Q: An arginine on a loop of the target, a 2Fe-2S ferredoxin-type domain-containing protein from a Nitrospinota bacterium, faces an antibody Fv.

Target sequence: MSGTSLEGGGFIDRPGSRAAHLKGARPLASIRIQNFDTVHEADIGSTILEANLDNDVDHPNDCGGNCACSTCKVIVISGAEFISPQEEDERDTLDAYGWDPGDYRLSCQCAFESEGEVVIEFPEPE

Starting Fv: VH: QVKLVQSGAEVKKPGASVKVSCKASGYNFRHYYIAWVRQAPGQGLEWIGEILPVVNWANYAQKFQGRATMTADTSTSTVYMELSSLRSEDTAVYYCARDQPRRIGMDVWGQGTTVTVSS VL: DIQMTQSPSSLSASVGDRVTITCQASQDIDNNLNWYQQKPGKAPKLLIYYANSLQSGVPSRFSGSGSGTDYTFTISSLQPEDIATYYCQQVNEYPFTFGGGTKVEIK

Folding the sequences together gives this model.
Amino acid sequence: MSGTSLEGGGFIDRPGSRAAHLKGARPLASIRIQNFDTVHEADIGSTILEANLDNDVDHPNDCGGNCACSTCKVIVISGAEFISPQEEDERDTLDAYGWDPGDYRLSCQCAFESEGEVVIEFPEPE
Amino acid sequence: QVKLVQSGAEVKKPGASVKVSCKASGYNFRHYYIAWVRQAPGQGLEWIGEILPVVNWANYAQKFQGRATMTADTSTSTVYMELSSLRSEDTAVYYCARDQPRRIGMDVWGQGTTVTVSS
Amino acid sequence: DIQMTQSPSSLSASVGDRVTITCQASQDIDNNLNWYQQKPGKAPKLLIYYANSLQSGVPSRFSGSGSGTDYTFTISSLQPEDIATYYCQQVNEYPFTFGGGTKVEIK
């Protein structure tokens, strides 16, 4: 019969998902990058941009994550509830560079607020 | 700029509790950890614990588990650390510090709060 | 808990000397090690994170090295303003313990 539910290999185990405190490390979230079908860990409180750079993802960031450009933009496919909401400054920056804030997020402004998996997609170049 | 301002000095008797505040400004309070570190007179630094304000999640060194309680109020950008059942050994300067989520390191510190526990 | 053994506990050196401080962790901490400077009456200041990365605004005479359990902090040319106590801190796992400190004085 079907005993194929495997959990290993680059996914966050639910480390103390119900535990009162974590003994070894801070709680973790994860990012799935749909373009590459990859997943890696992300710290709670870090941004999508920071987590991607720390995991050697080639993630454009001309302003260095200061909400002053649109090169870090991503599409959030799922898991928006695990990251910080879009604020006025982010929307204004996306608008100023011609990107619809309803369709895109600046990854430098997407901070993880809870454990969970966020699925993102890099938009097509140009 | 980024700043942490702590409440004033406290004098307590053994068995009492103390609650120290740490008000943050100049950065996104919700997304950085606030750690608490104390230093007894003439002694080194001792890590007490930390809190992540966005979720009010805290972790304490075992020595303080059950006596220390940290909370965050995001509406005022303030963290509180309460230490109960005080003993003379709890006499120290108590610091709060901002700790970065990825590049772990306490890069901004409060001015310290002196807590004196004496009979 | 990870124990951090810092040595020496104090040292005295002349202006211009190279100063070296060591920290030994009771287990592998995978470069999750910070160095702080504390001047008398002041809060600590982060100098180095992740064993060898210099915090912004910190003079280049400060450096860190090491791996596994053994870490070294170096001041390449001691200056009068470097009189302080220096602490290492492991951040590999909770609780994030400090070394005992090294008091640096000028002869």
């Amino acid at each position: 019969m079907s005993g194929t539910s495997l959990e290993g290999g680059g996914f966050i185990d639910r480390p103390g998902s119900r535990a009162a405190h974590l003994k070894g490390a801070r709680p973790l979230a994860s990012i799935r990058i749909q373009n590459f079908d990859t997943v890696h860990e992300a710290d709670i409180g870090s941004t999508i941009l920071e987590a991607n750079l720390d995991n050697d993802v080639d993630h454009p960031n001309d302003c260095g994550g200061n909400c002053a450009c649109s090169t870090c933009k991503v599409i959030v496919i799922s898991g928006a509830e695990f990251i910080s909401p879009q604020e006025e400054d982010e929307r204004d920056t996306l608008d100023a560079y011609g990107w619809d804030p309803g369709d895109y997020r600046l990854s430098c402004q997407c901070a993880f607020e809870s454990e969970g998996e966020v699925v993102i997609e890099f938009p097509e170049p140009e | 700029q980024v700043k942490l301002v702590q409440s004033g000095a406290e004098v307590k008797k053994p068995g009492a509790s103390v609650k120290v505040s740490c008000k943050a400004s100049g950065y996104n309070f919700r997304h950085y950890y606030i750690a608490w570190v104390r230093q007894a007179p003439g002694q080194g630094l001792e890590w007490i614990g930390e809190i992540l304000p966005v979720v009010n999640w805290a972790n304490y060194a075992q020595k303080f588990q059950g006596r220390a309680t940290m909370t965050a109020d995001t509406s005022t950008s303030t963290v509180y650390m309460e230490l109960s059942s005080l003993r003379s050994e709890d006499t120290a300067v108590y610091y709060c510090a901002r700790d970065q989520p990825r590049r772990i390191g306490m890069d901004v510190w409060g001015q310290g709060t002196t807590v004196t526990v004496s009979s | 808990d990870i124990q951090m053994t810092q040595s020496p506990s104090s040292l005295s050196a002349s202006v211009g000397d190279r100063v070296t401080i060591t920290c030994q962790a009771s287990q592998d901490i995978d470069n999750n090690l910070n160095w702080y400077q504390q001047k008398p009456g002041k809060a600590p200041k982060l100098l180095i994170y992740y064993a060898n990365s210099l915090q912004s605004g910190v003079p280049s005479r400060f450096s860190g090295s090491g791996s596994g359990t053994d870490y070294t902090f170096t001041i390449s040319s001691l200056q009068p303003e470097d009189i302080a106590t220096y602490y290492c801190q492991q951040v590999n796992e909770y609780p994030f313990t400090f070394g005992g400190g090294t008091k640096v004085e000028i002869k």

How do they meet?

A: That arginine, target R26, forms salt bridges with VH E50 and D99 and lies against VH Y33. Elsewhere, VH R30 pairs with target E113, and VH R102 with target D54. Numbering runs sequentially along each chain. All structures and outcomes here are computed, not measured in a laboratory.

Q: What does VH P101N + VL F96D do?

A: Computed binding goes down, and the starting Fv remains the working design. VH P101, in CDR-H3, rests against target G45 and S46, while VL F96 grazes target R26. The variant has no reliable placement. Losing either ring could matter, but their effects cannot be separated.

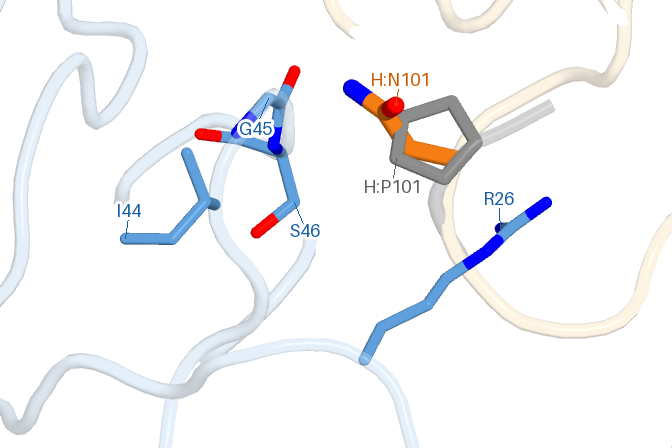
VH P101N laid onto the earlier pose near target R26, G45 and S46, with the old side chain gray, the new one orange and target residues blue. The close-ups each come from a single predicted structure, whose polar contacts are dashed; only those that persist from model to model count as bonds in the text.

Q: And VH G105R?

A: Predicted affinity rises, and this becomes the working design. Neither glycine nor arginine at this CDR-H3 position makes lasting contact with the target, so the contacts do not explain the gain.

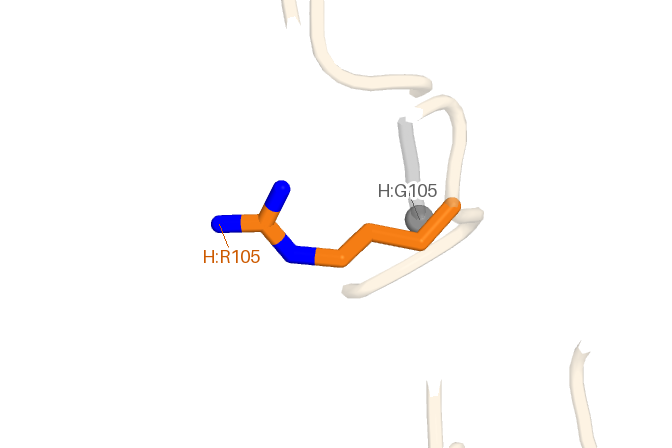
VH G105R, with no target residue close enough to draw.

Q: How does VH H31M fare?

A: It is strongly disfavored by the calculation. In CDR-H1, the histidine fits against target G45 and A111 and hydrogen-bonds to target E113. Methionine cannot supply that side-chain bond, which may be why no convincing pose emerges.

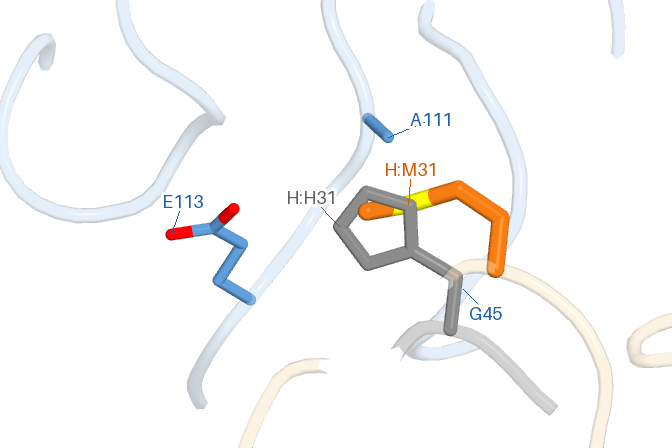
VH H31M near target G45, A111 and E113.

Q: What about VH R102K?

A: It is predicted to weaken binding. The arginine lies along target S46 and E50 and pairs with D54 on a target helix. Lysine keeps the charge, yet its complex is poorly defined, suggesting that positive charge alone is not what this position needs.

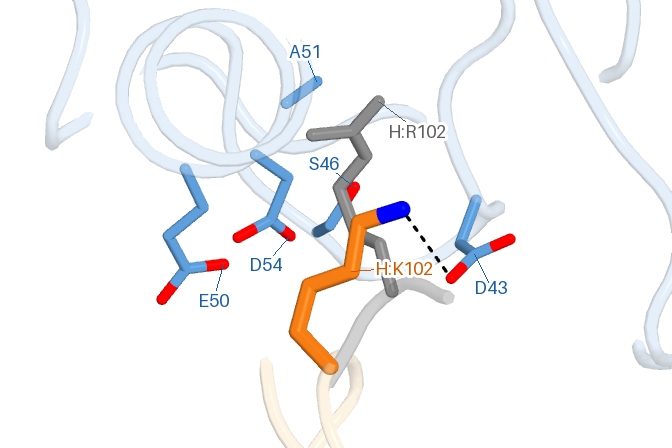
VH R102K near target S46, E50 and D54.

Q: What follows from VH Y33E?

A: Computed binding goes down sharply, and the pose becomes uncertain. The CDR-H1 tyrosine lies against target R26, and aromatic rings make good partners for arginine's flat, charged end. Glutamate offers an opposite charge but no such face, which probably matters more here.

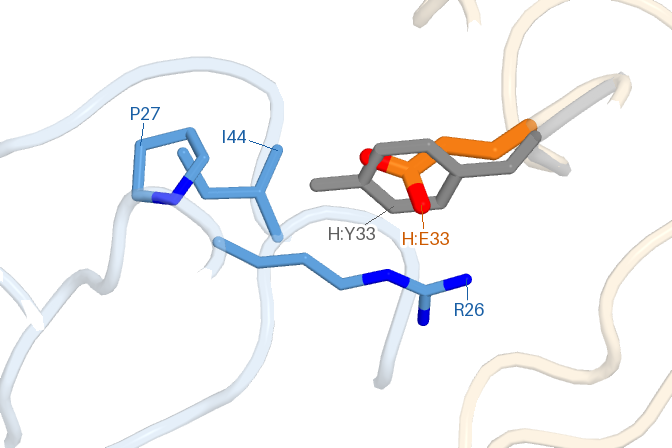
VH Y33E laid onto the earlier pose near target R26, P27 and I44.

Q: And VH W57G?

A: It is predicted to destabilize the complex greatly. This CDR-H2 tryptophan covers target P27, a typical pairing of aromatic ring and proline. Glycine removes that whole surface, a likely reason the Fv finds no dependable position.

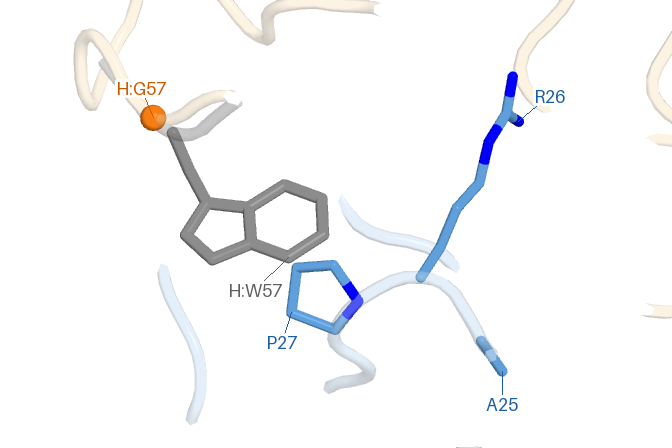
VH W57G laid onto the earlier pose near target A25, R26 and P27.

Q: What happens with VH Y33K + V54Y + V55I + W57Y?

A: Predicted affinity falls steeply. In the working design, VH Y33 meets target R26, VH W57 meets target P27, and VH V54 contacts target E113, which VH V55 only brushes. The variant cannot be placed with confidence. Lysine might repel target R26, but no single substitution can be blamed.

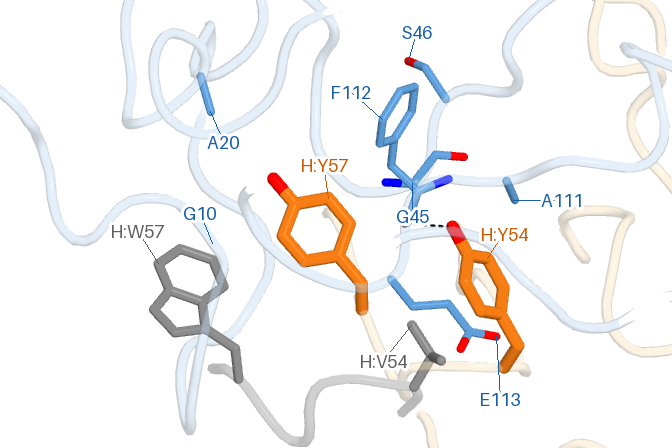
VH V54Y + W57Y, with target G45, A111, F112 and E113 among the residues drawn.

Q: What about VH V55I alone?

A: It is favored by the calculation and is carried forward. The valine's glancing contact with target E113 gives way to isoleucine nestling against target P27, where the extra carbon plausibly improves the nonpolar fit. The pose shifts, and VL Y94 loses its backbone hydrogen bond to target G24 and its contact with target R26.

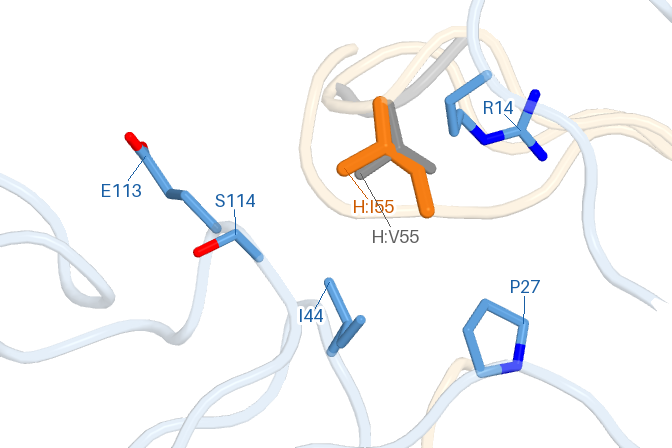
VH V55I near target P27, I44 and E113, with the old binder laid onto the new pose.

Q: How does VH Y33L + R102L turn out?

A: It is predicted to weaken binding severely. VH L33 still touches target R26, but without an aromatic face. VH L102 trades the salt bridge for nonpolar contact with target D43, E50 and D54, all acidic. Either change could be costly. The shifted pose adds contacts, including VH W57 with target A25, but they evidently do not compensate.

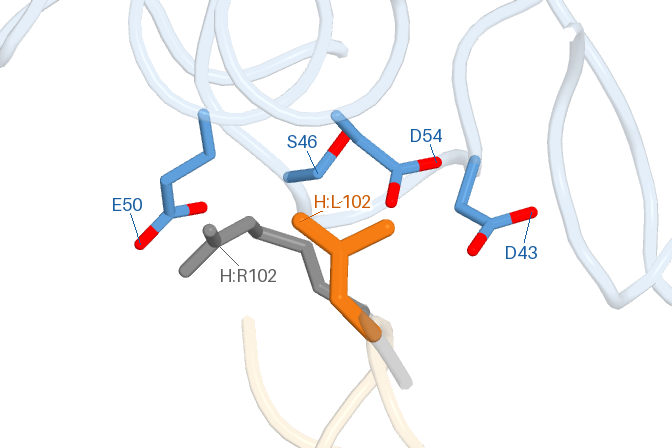
VH R102L near target D43, S46, E50 and D54.

Q: And VH V54R?

A: Computed binding goes down a long way. The CDR-H2 valine sits against target E113, so arginine might seem a natural partner, yet no trustworthy pose results. Perhaps the long side chain lacks room, or competes with VH R30 for that glutamate.

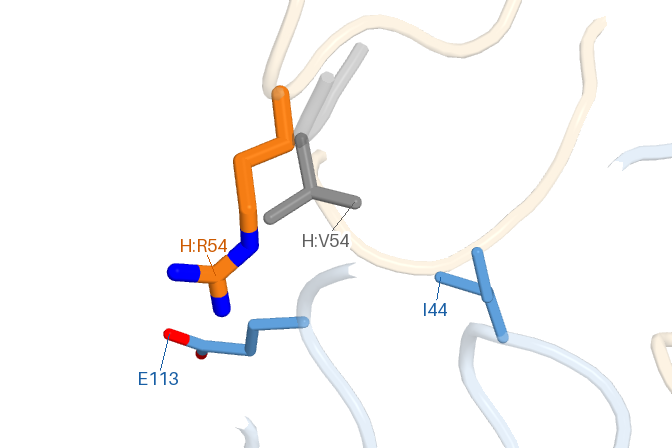
VH V54R laid onto the earlier pose near target I44 and E113.

Q: What does VH E50D + VL N92R do?

A: The pair is heavily disfavored by the calculation, and its placement is unresolved. VH E50, in CDR-H2, forms a salt bridge with target R26, while VL N92, in CDR-L3, has no consistent contact. The shorter aspartate may not reach as well, though the added arginine could also be responsible.

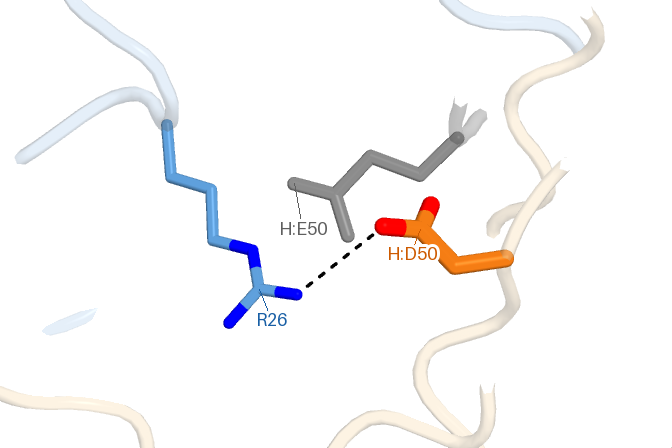
VH E50D beside target R26.

Q: What of VH E50P + N56D + D99G + VL Y94W?

A: Predicted affinity falls drastically, with no well-defined complex. Both acidic partners of target R26, VH E50 and D99, disappear, which is the likeliest cause. VL Y94 also gives up its fit against target G24 and A25, and VH N56 has no regular contact to lose. Their individual shares are unknown.

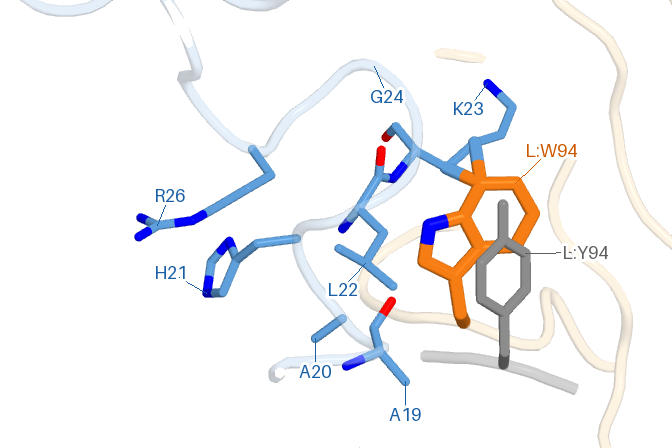
VL Y94W near target L22, K23, G24 and R26.

Q: And VH E50W by itself?

A: It is predicted to destabilize the complex markedly. A bulky, neutral ring replaces the salt bridge to target R26, and no credible pose remains. Together with the aspartate and proline designs, this suggests the position needs glutamate's charge and length.

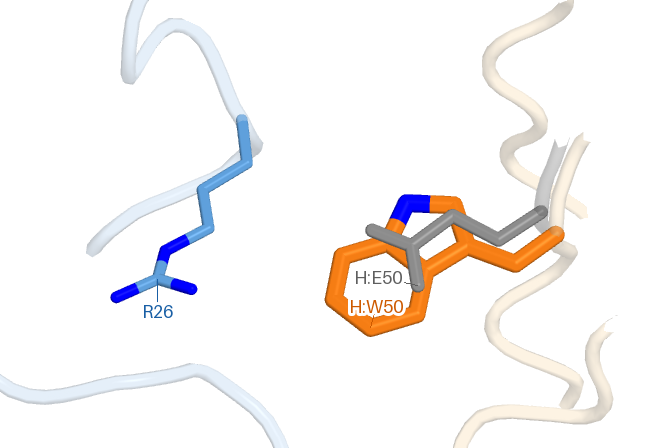
VH E50W beside target R26.

Q: How does VH R102S + I104D fare?

A: Computed binding goes up, making this the working design. VH S102 hydrogen-bonds to target D54 in place of the salt bridge, and VH D104 forms a salt bridge with target R26, which the isoleucine only leaned against. As the pose shifts, VH Y33 gains a hydrogen bond to target R26, while VH D99 and Q100 lose their bonds to it. VH R103 also nears the like-charged target R18. Both new side chains suit their polar partners, but neither can take sole credit.

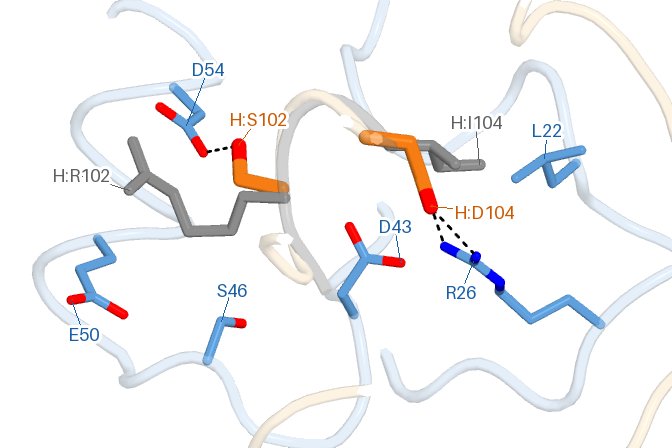
VH R102S + I104D near target L22, R26, D43 and D54.

Q: What about VH A58T?

A: Predicted affinity falls, so the alanine stays. Neither residue at this CDR-H2 position engages the target steadily, leaving the loss unexplained by contacts.

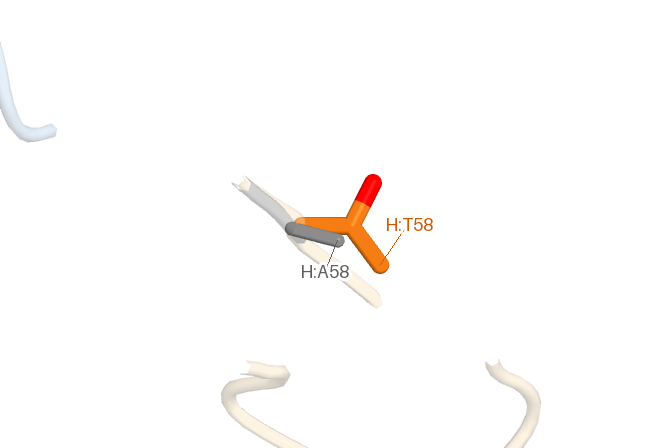
VH A58T, with no target residue close enough to draw.

Q: And VH N28T + A58T + D104I + R105I?

A: The combination is predicted to strengthen binding and becomes the working design. Of these positions, only VH 104 holds steady contact with the target. Back as isoleucine, it exchanges the salt bridge for nonpolar contact with target L22 and a backbone hydrogen bond to target S17. The pose moves again: VH D99 and Q100 regain target R26, and VH R103 settles against target R14, while VH Y33 and S102 lose their hydrogen bonds to target R26 and D54, respectively. The gain belongs to the set, even though VH A58T alone is disfavored.

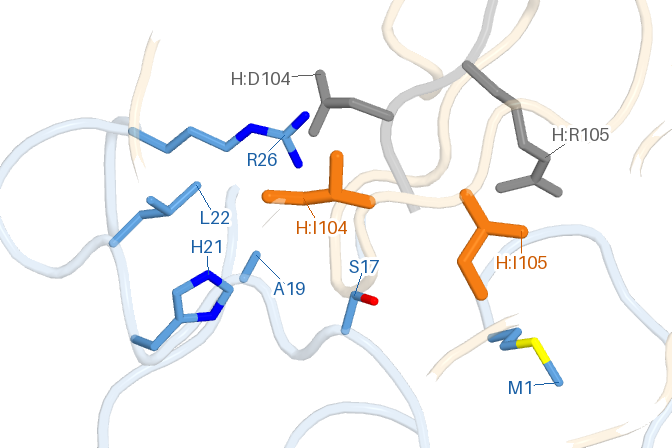
VH D104I + R105I, with target S17, H21, L22 and R26 among the residues drawn.

Q: Which design is best overall?

A: This last one, with predicted binding far stronger than at the start and a confidently modelled interface. Its net substitutions are VH N28T + V55I + A58T + R102S + G105I.

Final Fv: VH: QVKLVQSGAEVKKPGASVKVSCKASGYTFRHYYIAWVRQAPGQGLEWIGEILPVINWTNYAQKFQGRATMTADTSTSTVYMELSSLRSEDTAVYYCARDQPSRIIMDVWGQGTTVTVSS VL: DIQMTQSPSSLSASVGDRVTITCQASQDIDNNLNWYQQKPGKAPKLLIYYANSLQSGVPSRFSGSGSGTDYTFTISSLQPEDIATYYCQQVNEYPFTFGGGTKVEIK

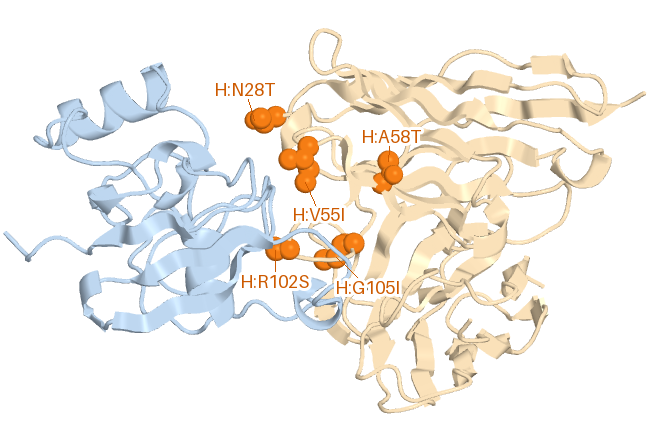
The whole final complex, with the target pale blue, the binder pale orange and side chains that differ from the start as orange spheres.

Q: What does this target want from a binder?

A: The predictions favor surrounding target R26 with glutamate at VH 50, aspartate at VH 99 and tyrosine at VH 33, backed by backbone hydrogen bonds from CDR-H3. Target P27 suits nonpolar cover from VH W57 and I55. Around target E113, they favor VH R30 for a salt bridge, H31 for a hydrogen bond and a compact V54.

In the best model, a small, polar VH S102 lies against target D43, while VH R103 takes over the salt bridge to target D54. VH I104 joins VL Y94 and F96 around target L22, and VL also reaches target P15, G16, S17 and H21, though these contacts are not tested individually.

The predictions argue against removing the aromatic rings at VH 33 and 57, replacing VH E50 or H31, or putting lysine at VH 102. They also disfavor adding a charge merely because an opposite one is nearby, as in VH Y33E and V54R.